The target is an ester cyclase from Actinomycetes. Its site combines helices bearing charged and hydrophobic side chains with a loop rich in glycine and proline.

Target sequence: MEVLDGLYRRWLFEVWNGDFGVTGQILAPDFTGHWPNLEVRGPAEAADQVRRSHEYFTGVRTSLDVGPVIDGSGGDGMVAAGWSFHGAYRGGIPGATAEPGTPVSFRGQDIFRARDGRFAEYWVVSDVMGMMTALGALG

Starting antibody Fv: VH: QVQLQQSGAELVKPGASVKLSCKASGYLSIFDATYWVKQRPGQGLEWIGEIMWYIDKTNFNEKFKSKATLTVDKSSSTAYMQLSSLTSEDSAVYYCTRGAFRKYWGQGTLVTVSA VL: DIQMTQSPASLSVSVGETVTITCRASENIYRVLAWYQQKQGKSPQLLVYAADVLKDGVPSRFSGSGSGTQYSLKINSLQSEDFGSYYCQHGWRIPYTFGGGTKLEIK

Computed backbone of the complex, before any changes:
Amino acid sequence: MEVLDGLYRRWLFEVWNGDFGVTGQILAPDFTGHWPNLEVRGPAEAADQVRRSHEYFTGVRTSLDVGPVIDGSGGDGMVAAGWSFHGAYRGGIPGATAEPGTPVSFRGQDIFRARDGRFAEYWVVSDVMGMMTALGALG
Amino acid sequence: QVQLQQSGAELVKPGASVKLSCKASGYLSIFDATYWVKQRPGQGLEWIGEIMWYIDKTNFNEKFKSKATLTVDKSSSTAYMQLSSLTSEDSAVYYCTRGAFRKYWGQGTLVTVSA
Amino acid sequence: DIQMTQSPASLSVSVGETVTITCRASENIYRVLAWYQQKQGKSPQLLVYAADVLKDGVPSRFSGSGSGTQYSLKINSLQSEDFGSYYCQHGWRIPYTFGGGTKLEIK
Repeated sequence: MEVLDGLYRRWLFEVWNGDFGVTGQILAPDFTGHWPNLEVRGPAEAADQVRRSHEYFTGVRTSLDVGPVIDGSGGDGMVAAGWSFHGAYRGGIPGATAEPGTPVSFRGQDIFRARDGRFAEYWVVSDVMGMMTALGALG
Repeated sequence: QVQLQQSGAELVKPGASVKLSCKASGYLSIFDATYWVKQRPGQGLEWIGEIMWYIDKTNFNEKFKSKATLTVDKSSSTAYMQLSSLTSEDSAVYYCTRGAFRKYWGQGTLVTVSA
Repeated sequence: DIQMTQSPASLSVSVGETVTITCRASENIYRVLAWYQQKQGKSPQLLVYAADVLKDGVPSRFSGSGSGTQYSLKINSLQSEDFGSYYCQHGWRIPYTFGGGTKLEIK
């Protein structure tokens, strides 16, 4: 419980706050991440996936809206949580009409499987399409 | 790492069409777009247009709107640009790019339009 | 269309010198600006995006700055591998125009 809560808070607040190397400390070497239409393998690819969000947004902050809900003990188990992403649009999204500096937020949900004190598998969904609409990128 | 592999050089006659390809590995997101850039010998760079992979949206430089047609094949991770009604002004190297601020570039495809 | 006026068009400098390349936009581009390096016979490579953010792996001797309509790329302590052509490009509104380029030659 305490271990898995700590791992999740490092993911949500340290990695997403721009400390991308933390993925090497909290994710298993054989980590598999399931983003919509994308499989991410290993801590380095997970760091890259998060870093790409910082290319389009500045002032990235996350909030924990629900949970984490934890089923397990020690370093093993499942973690589920609901979160919000906050940032300011930097520019560069194809077709977007919003000015740089426009505040952006959207929500999502995480599920992690932990093994031996590290996250080994991950599932995420988020309302990225709602965010794209708010920036005028969908027309 | 995203890698972009472009199709080989083309030698074509005026008035013909050519279809260039750009195969990508490793990146598929809602922000994902393929951008196309033209560089004539000894000249600078011109942005042609872009196609977003997961929504049905293209944006063009008006200069190229009647010249270029952009499509994607998601199953093969390949973007295409067809250039029509070729003239000598279309002789150039054509690059595909992907990622924020054109972070990843293909190696370029030389198109030569010759009588 | 937003015009990007890049200067100088060419520059001869020695290894170890500091170089500044400028790019002026015809209207505000809100720091949505990138700098690229293109070596002879190669594709352009991104150096700086969002006016001042260095791409991972680019040496810290490169830096970008600017806002509004005026932007600069600075190369401190030039190295022999830095010669080539440099381009700016805005990404604010279509068409995303490039500057005319700066050819950087080693003296």

H: and L: mark the binder's heavy and light chains, each numbered sequentially, and unprefixed residues belong to the target. No experiment stands behind these structures or outcomes; all are computed predictions.

Problem: What's the binding verdict on L:Trp92→Tyr?

Solution: Indifferent, with no real change predicted. In CDR-L3, tryptophan rests against Ala98, Glu99 and Pro100, whereas tyrosine hydrogen-bonds to Glu99. The trade looks even, and the starting design remains the current lead.

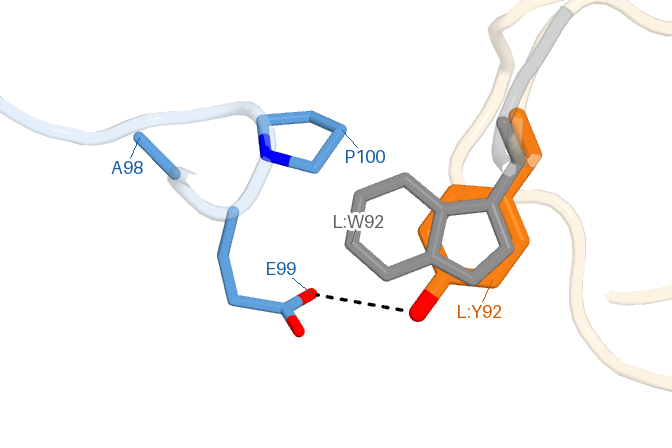
L:Trp92→Tyr beside Ala98, Glu99 and Pro100, with the old side chain gray, the new one orange and target residues blue. Throughout, dashed lines are the polar contacts of just the one model drawn; the discussion ignores those that don't recur across predictions.

Problem: Is H:Phe31→Ile bad news for binding?

Solution: No, predicted binding rises. Both side chains at this CDR-H1 position touch Tyr56, Met131 and Met132, so the contacts alone don't explain the gain. This design becomes the current lead.

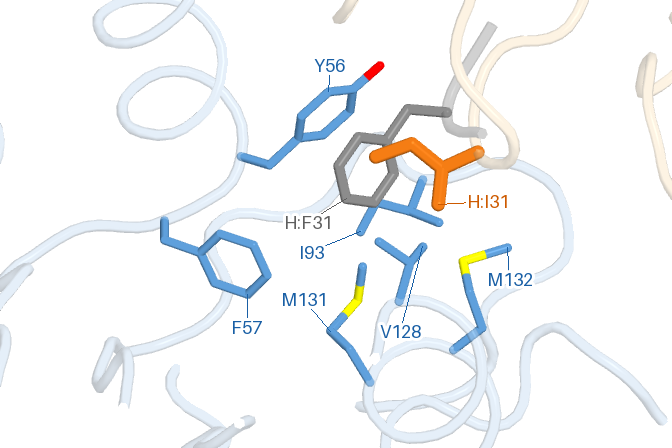
H:Phe31→Ile among Tyr56, Met131 and Met132.

Problem: What does H:Ala100→Ile do to affinity?

Solution: It lowers predicted affinity. Alanine in CDR-H3 touches Tyr56 and hydrogen-bonds to it through the backbone. Isoleucine reaches both Glu55 and Tyr56, but the bond disappears, as does the packing of H:Lys103 against Glu55. Extra bulk may disturb the local fit, and alanine stays.

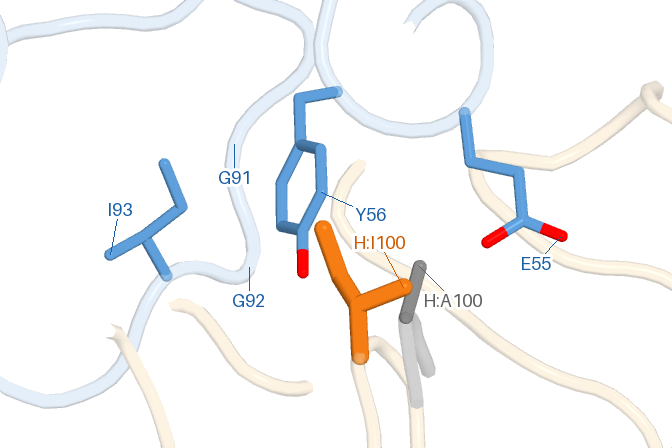
H:Ala100→Ile beside Glu55 and Tyr56.

Problem: How do H:Gly26→Glu and H:Tyr104→Asn together affect binding?

Solution: They impair modelled binding. Position H:26 in CDR-H1 makes no lasting contact either way, while H:104 in CDR-H3 loses a faint touch on Arg52. H:Tyr27 also trades Arg52 for Asn37. Loosening around Arg52 may be the cost, but neither mutation can be singled out, and both are dropped.

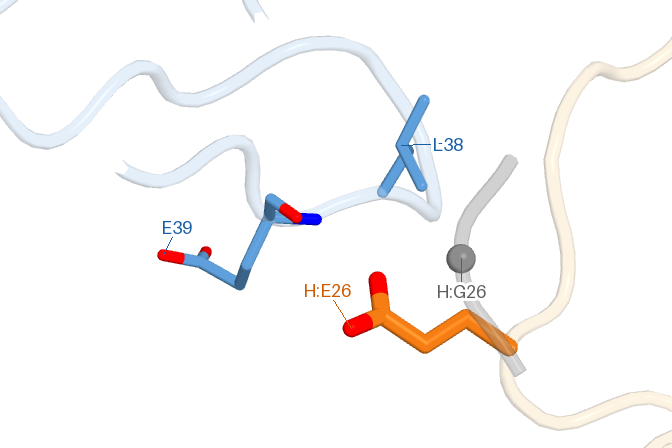
H:Gly26→Glu near Leu38 and Glu39.

Problem: Would H:Ala33→Arg hurt how the binder sticks?

Solution: Yes, it's predicted to hurt badly. This CDR-H1 alanine sits against Pro94, and with arginine the binder cannot be placed reliably. A long, charged side chain probably finds no room here. The current lead stands.

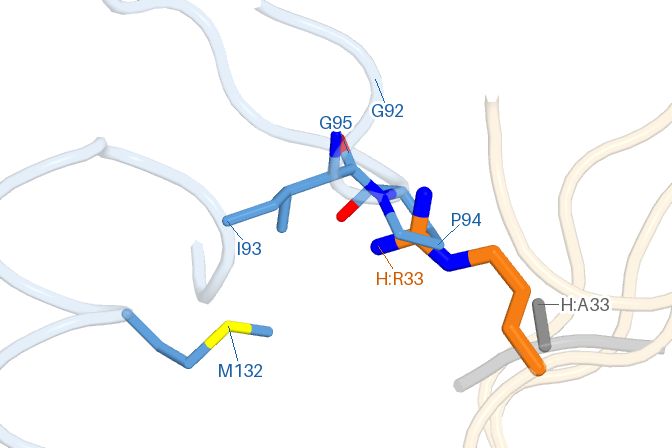
H:Ala33→Arg laid onto the earlier design's pose, near Ile93, Pro94 and Met132.

Problem: What's the verdict on H:Ala33→Leu?

Solution: Unfavorable, with much weaker binding predicted. Again, alanine's contact with Pro94 gives way to an uncertain pose. Since leucine is uncharged, size is the likelier trouble in both designs. Alanine is retained.

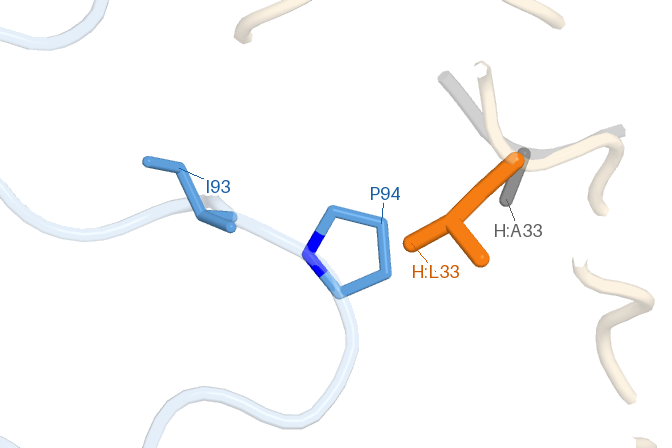
H:Ala33→Leu laid onto the earlier design's pose, beside Ile93 and Pro94.

Problem: Is H:Phe101→Arg bad news for binding?

Solution: Yes, predicted binding suffers greatly. This CDR-H3 ring lies on Gly91 and Gly92, and arginine leaves no dependable pose. Glycines expose their backbone, which plausibly suits a flat ring better than a flexible, charged chain. The mutation is discarded.

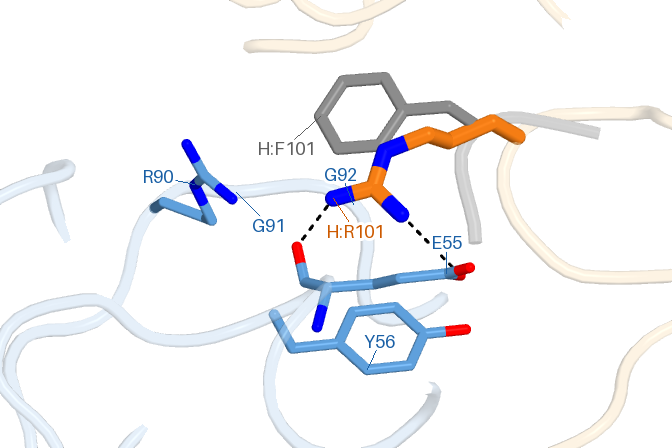
H:Phe101→Arg near Arg90, Gly91 and Gly92.

Problem: What does H:Phe101→Trp do to affinity?

Solution: It raises predicted affinity. Tryptophan keeps both glycine contacts, reaches Arg90 and hydrogen-bonds to the backbone of Glu55, its ring NH offering a donor that phenylalanine lacks. H:Ala100 gains contact with Glu55 but loses its backbone bond to Tyr56, so that bond appears dispensable. This is now the current lead.

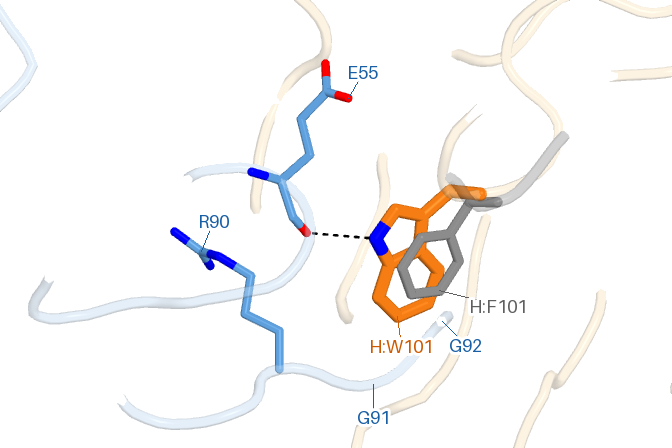
H:Phe101→Trp with Glu55, Arg90, Gly91 and Gly92.

Problem: How do H:Lys57→Gln and L:Tyr49→Arg together affect binding?

Solution: They severely impair modelled binding. H:Lys57 in CDR-H2 only grazes Ala137 and Gly139, while the framework residue L:Tyr49 leans on Glu55. With both changed, the pose is too uncertain to read, and this design cannot divide the blame. Neither is kept.

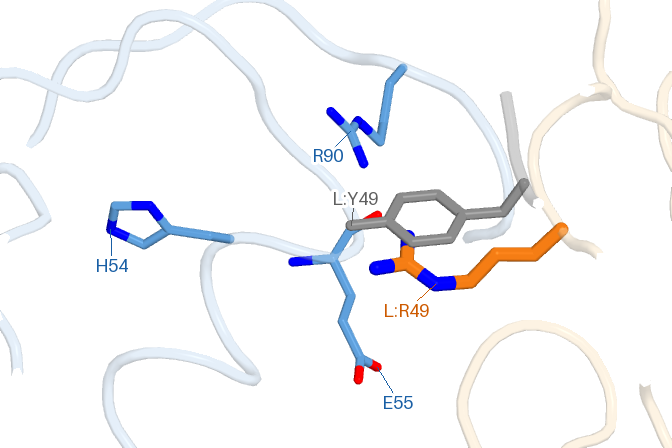
L:Tyr49→Arg near His54, Glu55 and Arg90.

Problem: Would L:Tyr49→Asn hurt how the binder sticks?

Solution: Yes, a large loss is predicted. Changing this position alone is enough to leave the pose in doubt. The tyrosine ring seems to give Glu55 a broad surface that short, polar asparagine cannot supply. Tyrosine stays.

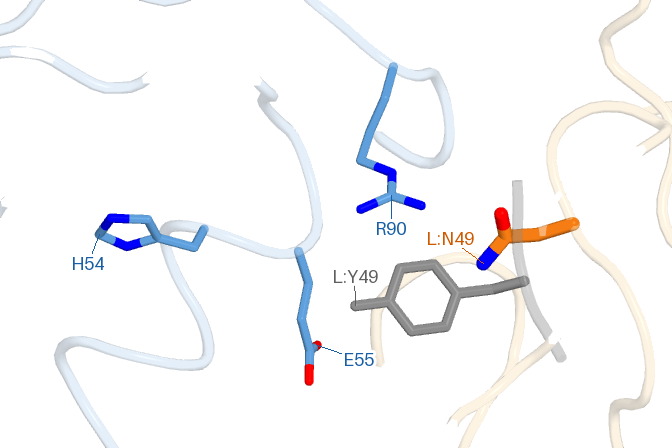
L:Tyr49→Asn near His54, Glu55 and Arg90.

Problem: What's the binding verdict on L:Tyr30→Lys?

Solution: Favorable, with stronger binding predicted. In CDR-L1, lysine preserves tyrosine's contact with Pro100 and adds a salt bridge to Glu99, while L:Ala50 picks up Arg90. A hydrocarbon stem with a positive tip appears well matched to a proline beside an acid. The design becomes the current lead.

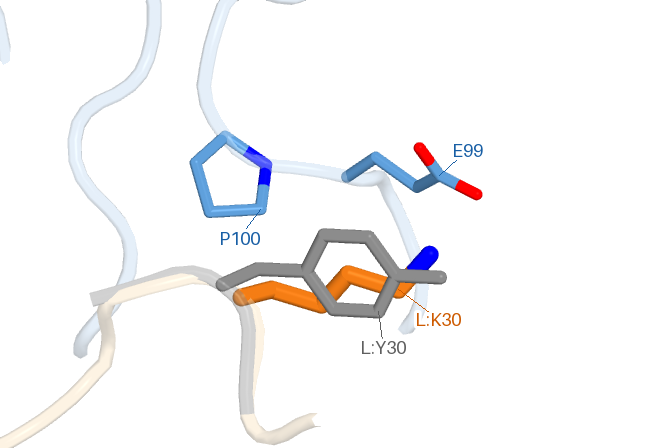
L:Tyr30→Lys beside Glu99 and Pro100.

Problem: Is H:Tyr54→Ser bad news for binding?

Solution: No, the prediction is neutral. This CDR-H2 tyrosine touches Asn37, and serine gives that up at no clear cost, suggesting that the contact contributes little. The current lead is unchanged.

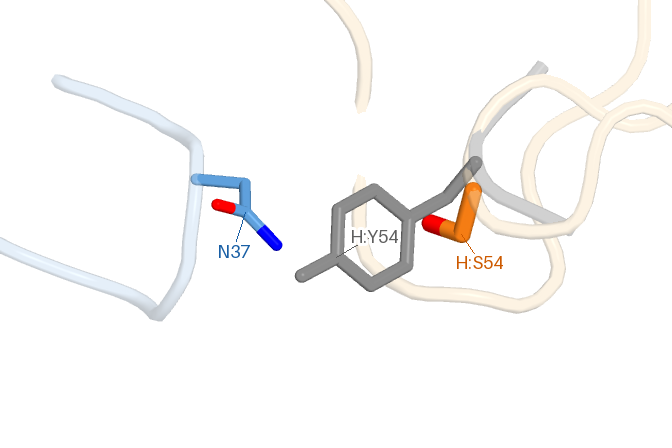
H:Tyr54→Ser near Asn37.

Problem: What does H:Tyr54→Ile do to affinity?

Solution: It leaves predicted affinity about the same. Isoleucine meets Asn37 as tyrosine does. With aromatic, small polar and branched side chains faring alike, the position looks tolerant. Tyrosine remains.

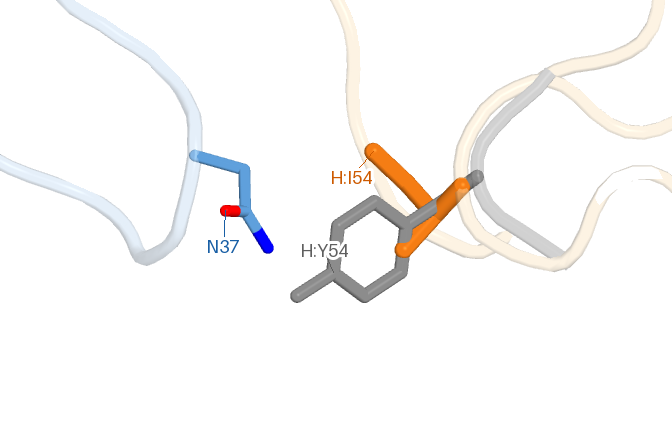
H:Tyr54→Ile near Asn37.

Problem: How do H:Ala100→Arg and L:Tyr96→Phe together affect binding?

Solution: They impair modelled binding. Arginine keeps alanine's contacts with Glu55 and Tyr56, touches Arg52 and forms salt bridges to Asp48 and Glu55. H:Trp101 gains Tyr56, but H:Ile31 loses it, H:Ile30 leaves Val128 for Asn37, and H:Lys103 stops packing against Glu55. In CDR-L3, phenylalanine loses tyrosine's slight contact with Gly95. Disturbed packing may outweigh the new salt bridges, though neither mutation is tested alone. Both are dropped.

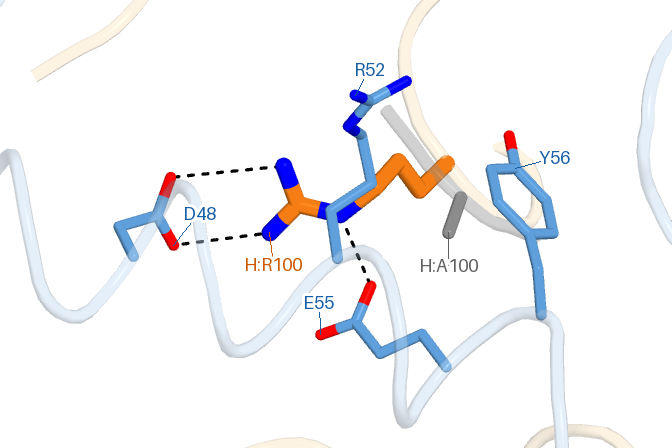
H:Ala100→Arg among Asp48, Arg52, Glu55 and Tyr56.

Problem: Would H:Leu28→Gly with H:Ser29→Gly hurt how the binder sticks?

Solution: No, the pair is predicted to help. Beforehand, H:Leu28 skims Asn37 and Leu38, while H:Ser29 touches and hydrogen-bonds to Arg52. Afterward, the backbone of H:Gly28 bonds to Arg52, H:Gly29 brushes Pro36 and Asn37, and H:Tyr27 loses Leu38. Glycine's flexibility may let CDR-H1 settle more comfortably against Arg52. The two enter the current lead together and share the credit.

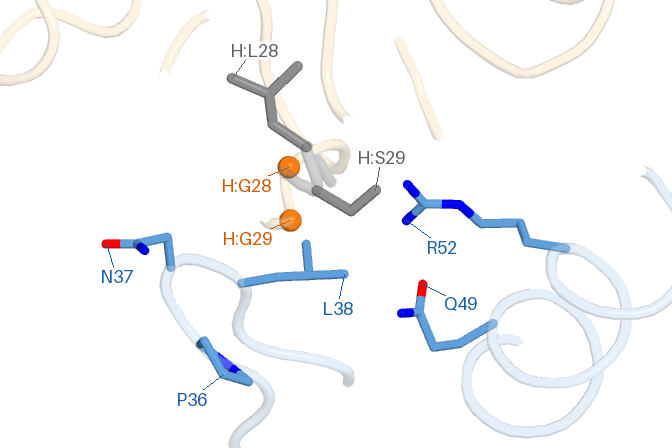
H:Leu28→Gly and H:Ser29→Gly near Pro36, Asn37, Leu38 and Arg52.

Problem: What's the verdict on H:Gly28→Pro with H:Trp101→Leu?

Solution: Unfavorable, with far weaker binding predicted. Proline loses the backbone bond to Arg52 and scarcely reaches it. Leucine touches Glu55 and Tyr56 but gives up tryptophan's hydrogen bond and its hold on Arg90, Gly91 and Gly92. The binder shifts: H:Tyr27 leaves Arg52 and H:Ile30 leaves Val128, while H:Tyr54 meets Met132 and Leu138 and bonds to the Pro94 backbone. A stiffened loop, a missing ring or both could be responsible. Neither mutation is kept.

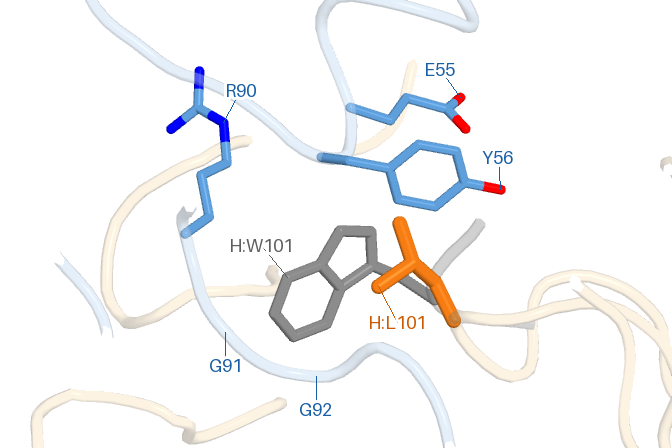
H:Trp101→Leu with Glu55, Tyr56, Arg90, Gly91 and Gly92.

Problem: Is L:Tyr96→Leu bad news for binding?

Solution: No, little change is expected. A marginal contact with Gly95 vanishes, and H:Ile30 gains one with Met129. This tyrosine seems to carry little of the interface, and the current lead stands.

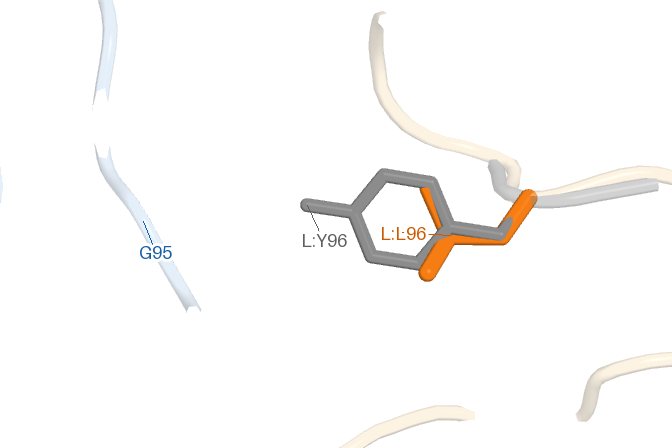
L:Tyr96→Leu near Gly95.

The best design overall carries H:Leu28→Gly, H:Ser29→Gly, H:Phe31→Ile, H:Phe101→Trp and L:Tyr30→Lys. It is predicted to bind far better than the starting antibody, with a confidently modelled interface.

Final sequence: VH: QVQLQQSGAELVKPGASVKLSCKASGYGGIIDATYWVKQRPGQGLEWIGEIMWYIDKTNFNEKFKSKATLTVDKSSSTAYMQLSSLTSEDSAVYYCTRGAWRKYWGQGTLVTVSA VL: DIQMTQSPASLSVSVGETVTITCRASENIKRVLAWYQQKQGKSPQLLVYAADVLKDGVPSRFSGSGSGTQYSLKINSLQSEDFGSYYCQHGWRIPYTFGGGTKLEIK

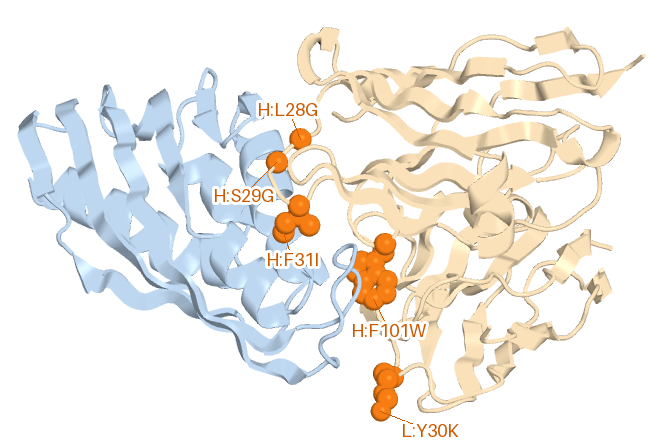
The whole final complex, with the target pale blue, the binder pale orange and side chains that differ from the start as orange spheres.

So what does this target want? Along its glycine-rich loop, the predictions favor tryptophan at H:101, covering Arg90 to Gly92 while bonding to the Glu55 backbone, a small alanine at H:33 against Pro94, and lysine at L:30 beside Glu99 and Pro100. Around Glu55 and Tyr56, they favor tyrosine at L:49, alanine at H:100 and isoleucine at H:31, with paired glycines at H:28 and H:29 near Arg52. Salt bridges from H:Lys103 to Glu55 and L:Asp56 to Arg51 persist in the model, though no mutation tests them.

Positions H:54, L:92 and L:96 tolerate the single mutations tried. The predictions argue against bulk at H:33 or H:100, against removing the aromatic rings at H:101 or L:49, and against buying new contacts at the price of existing packing.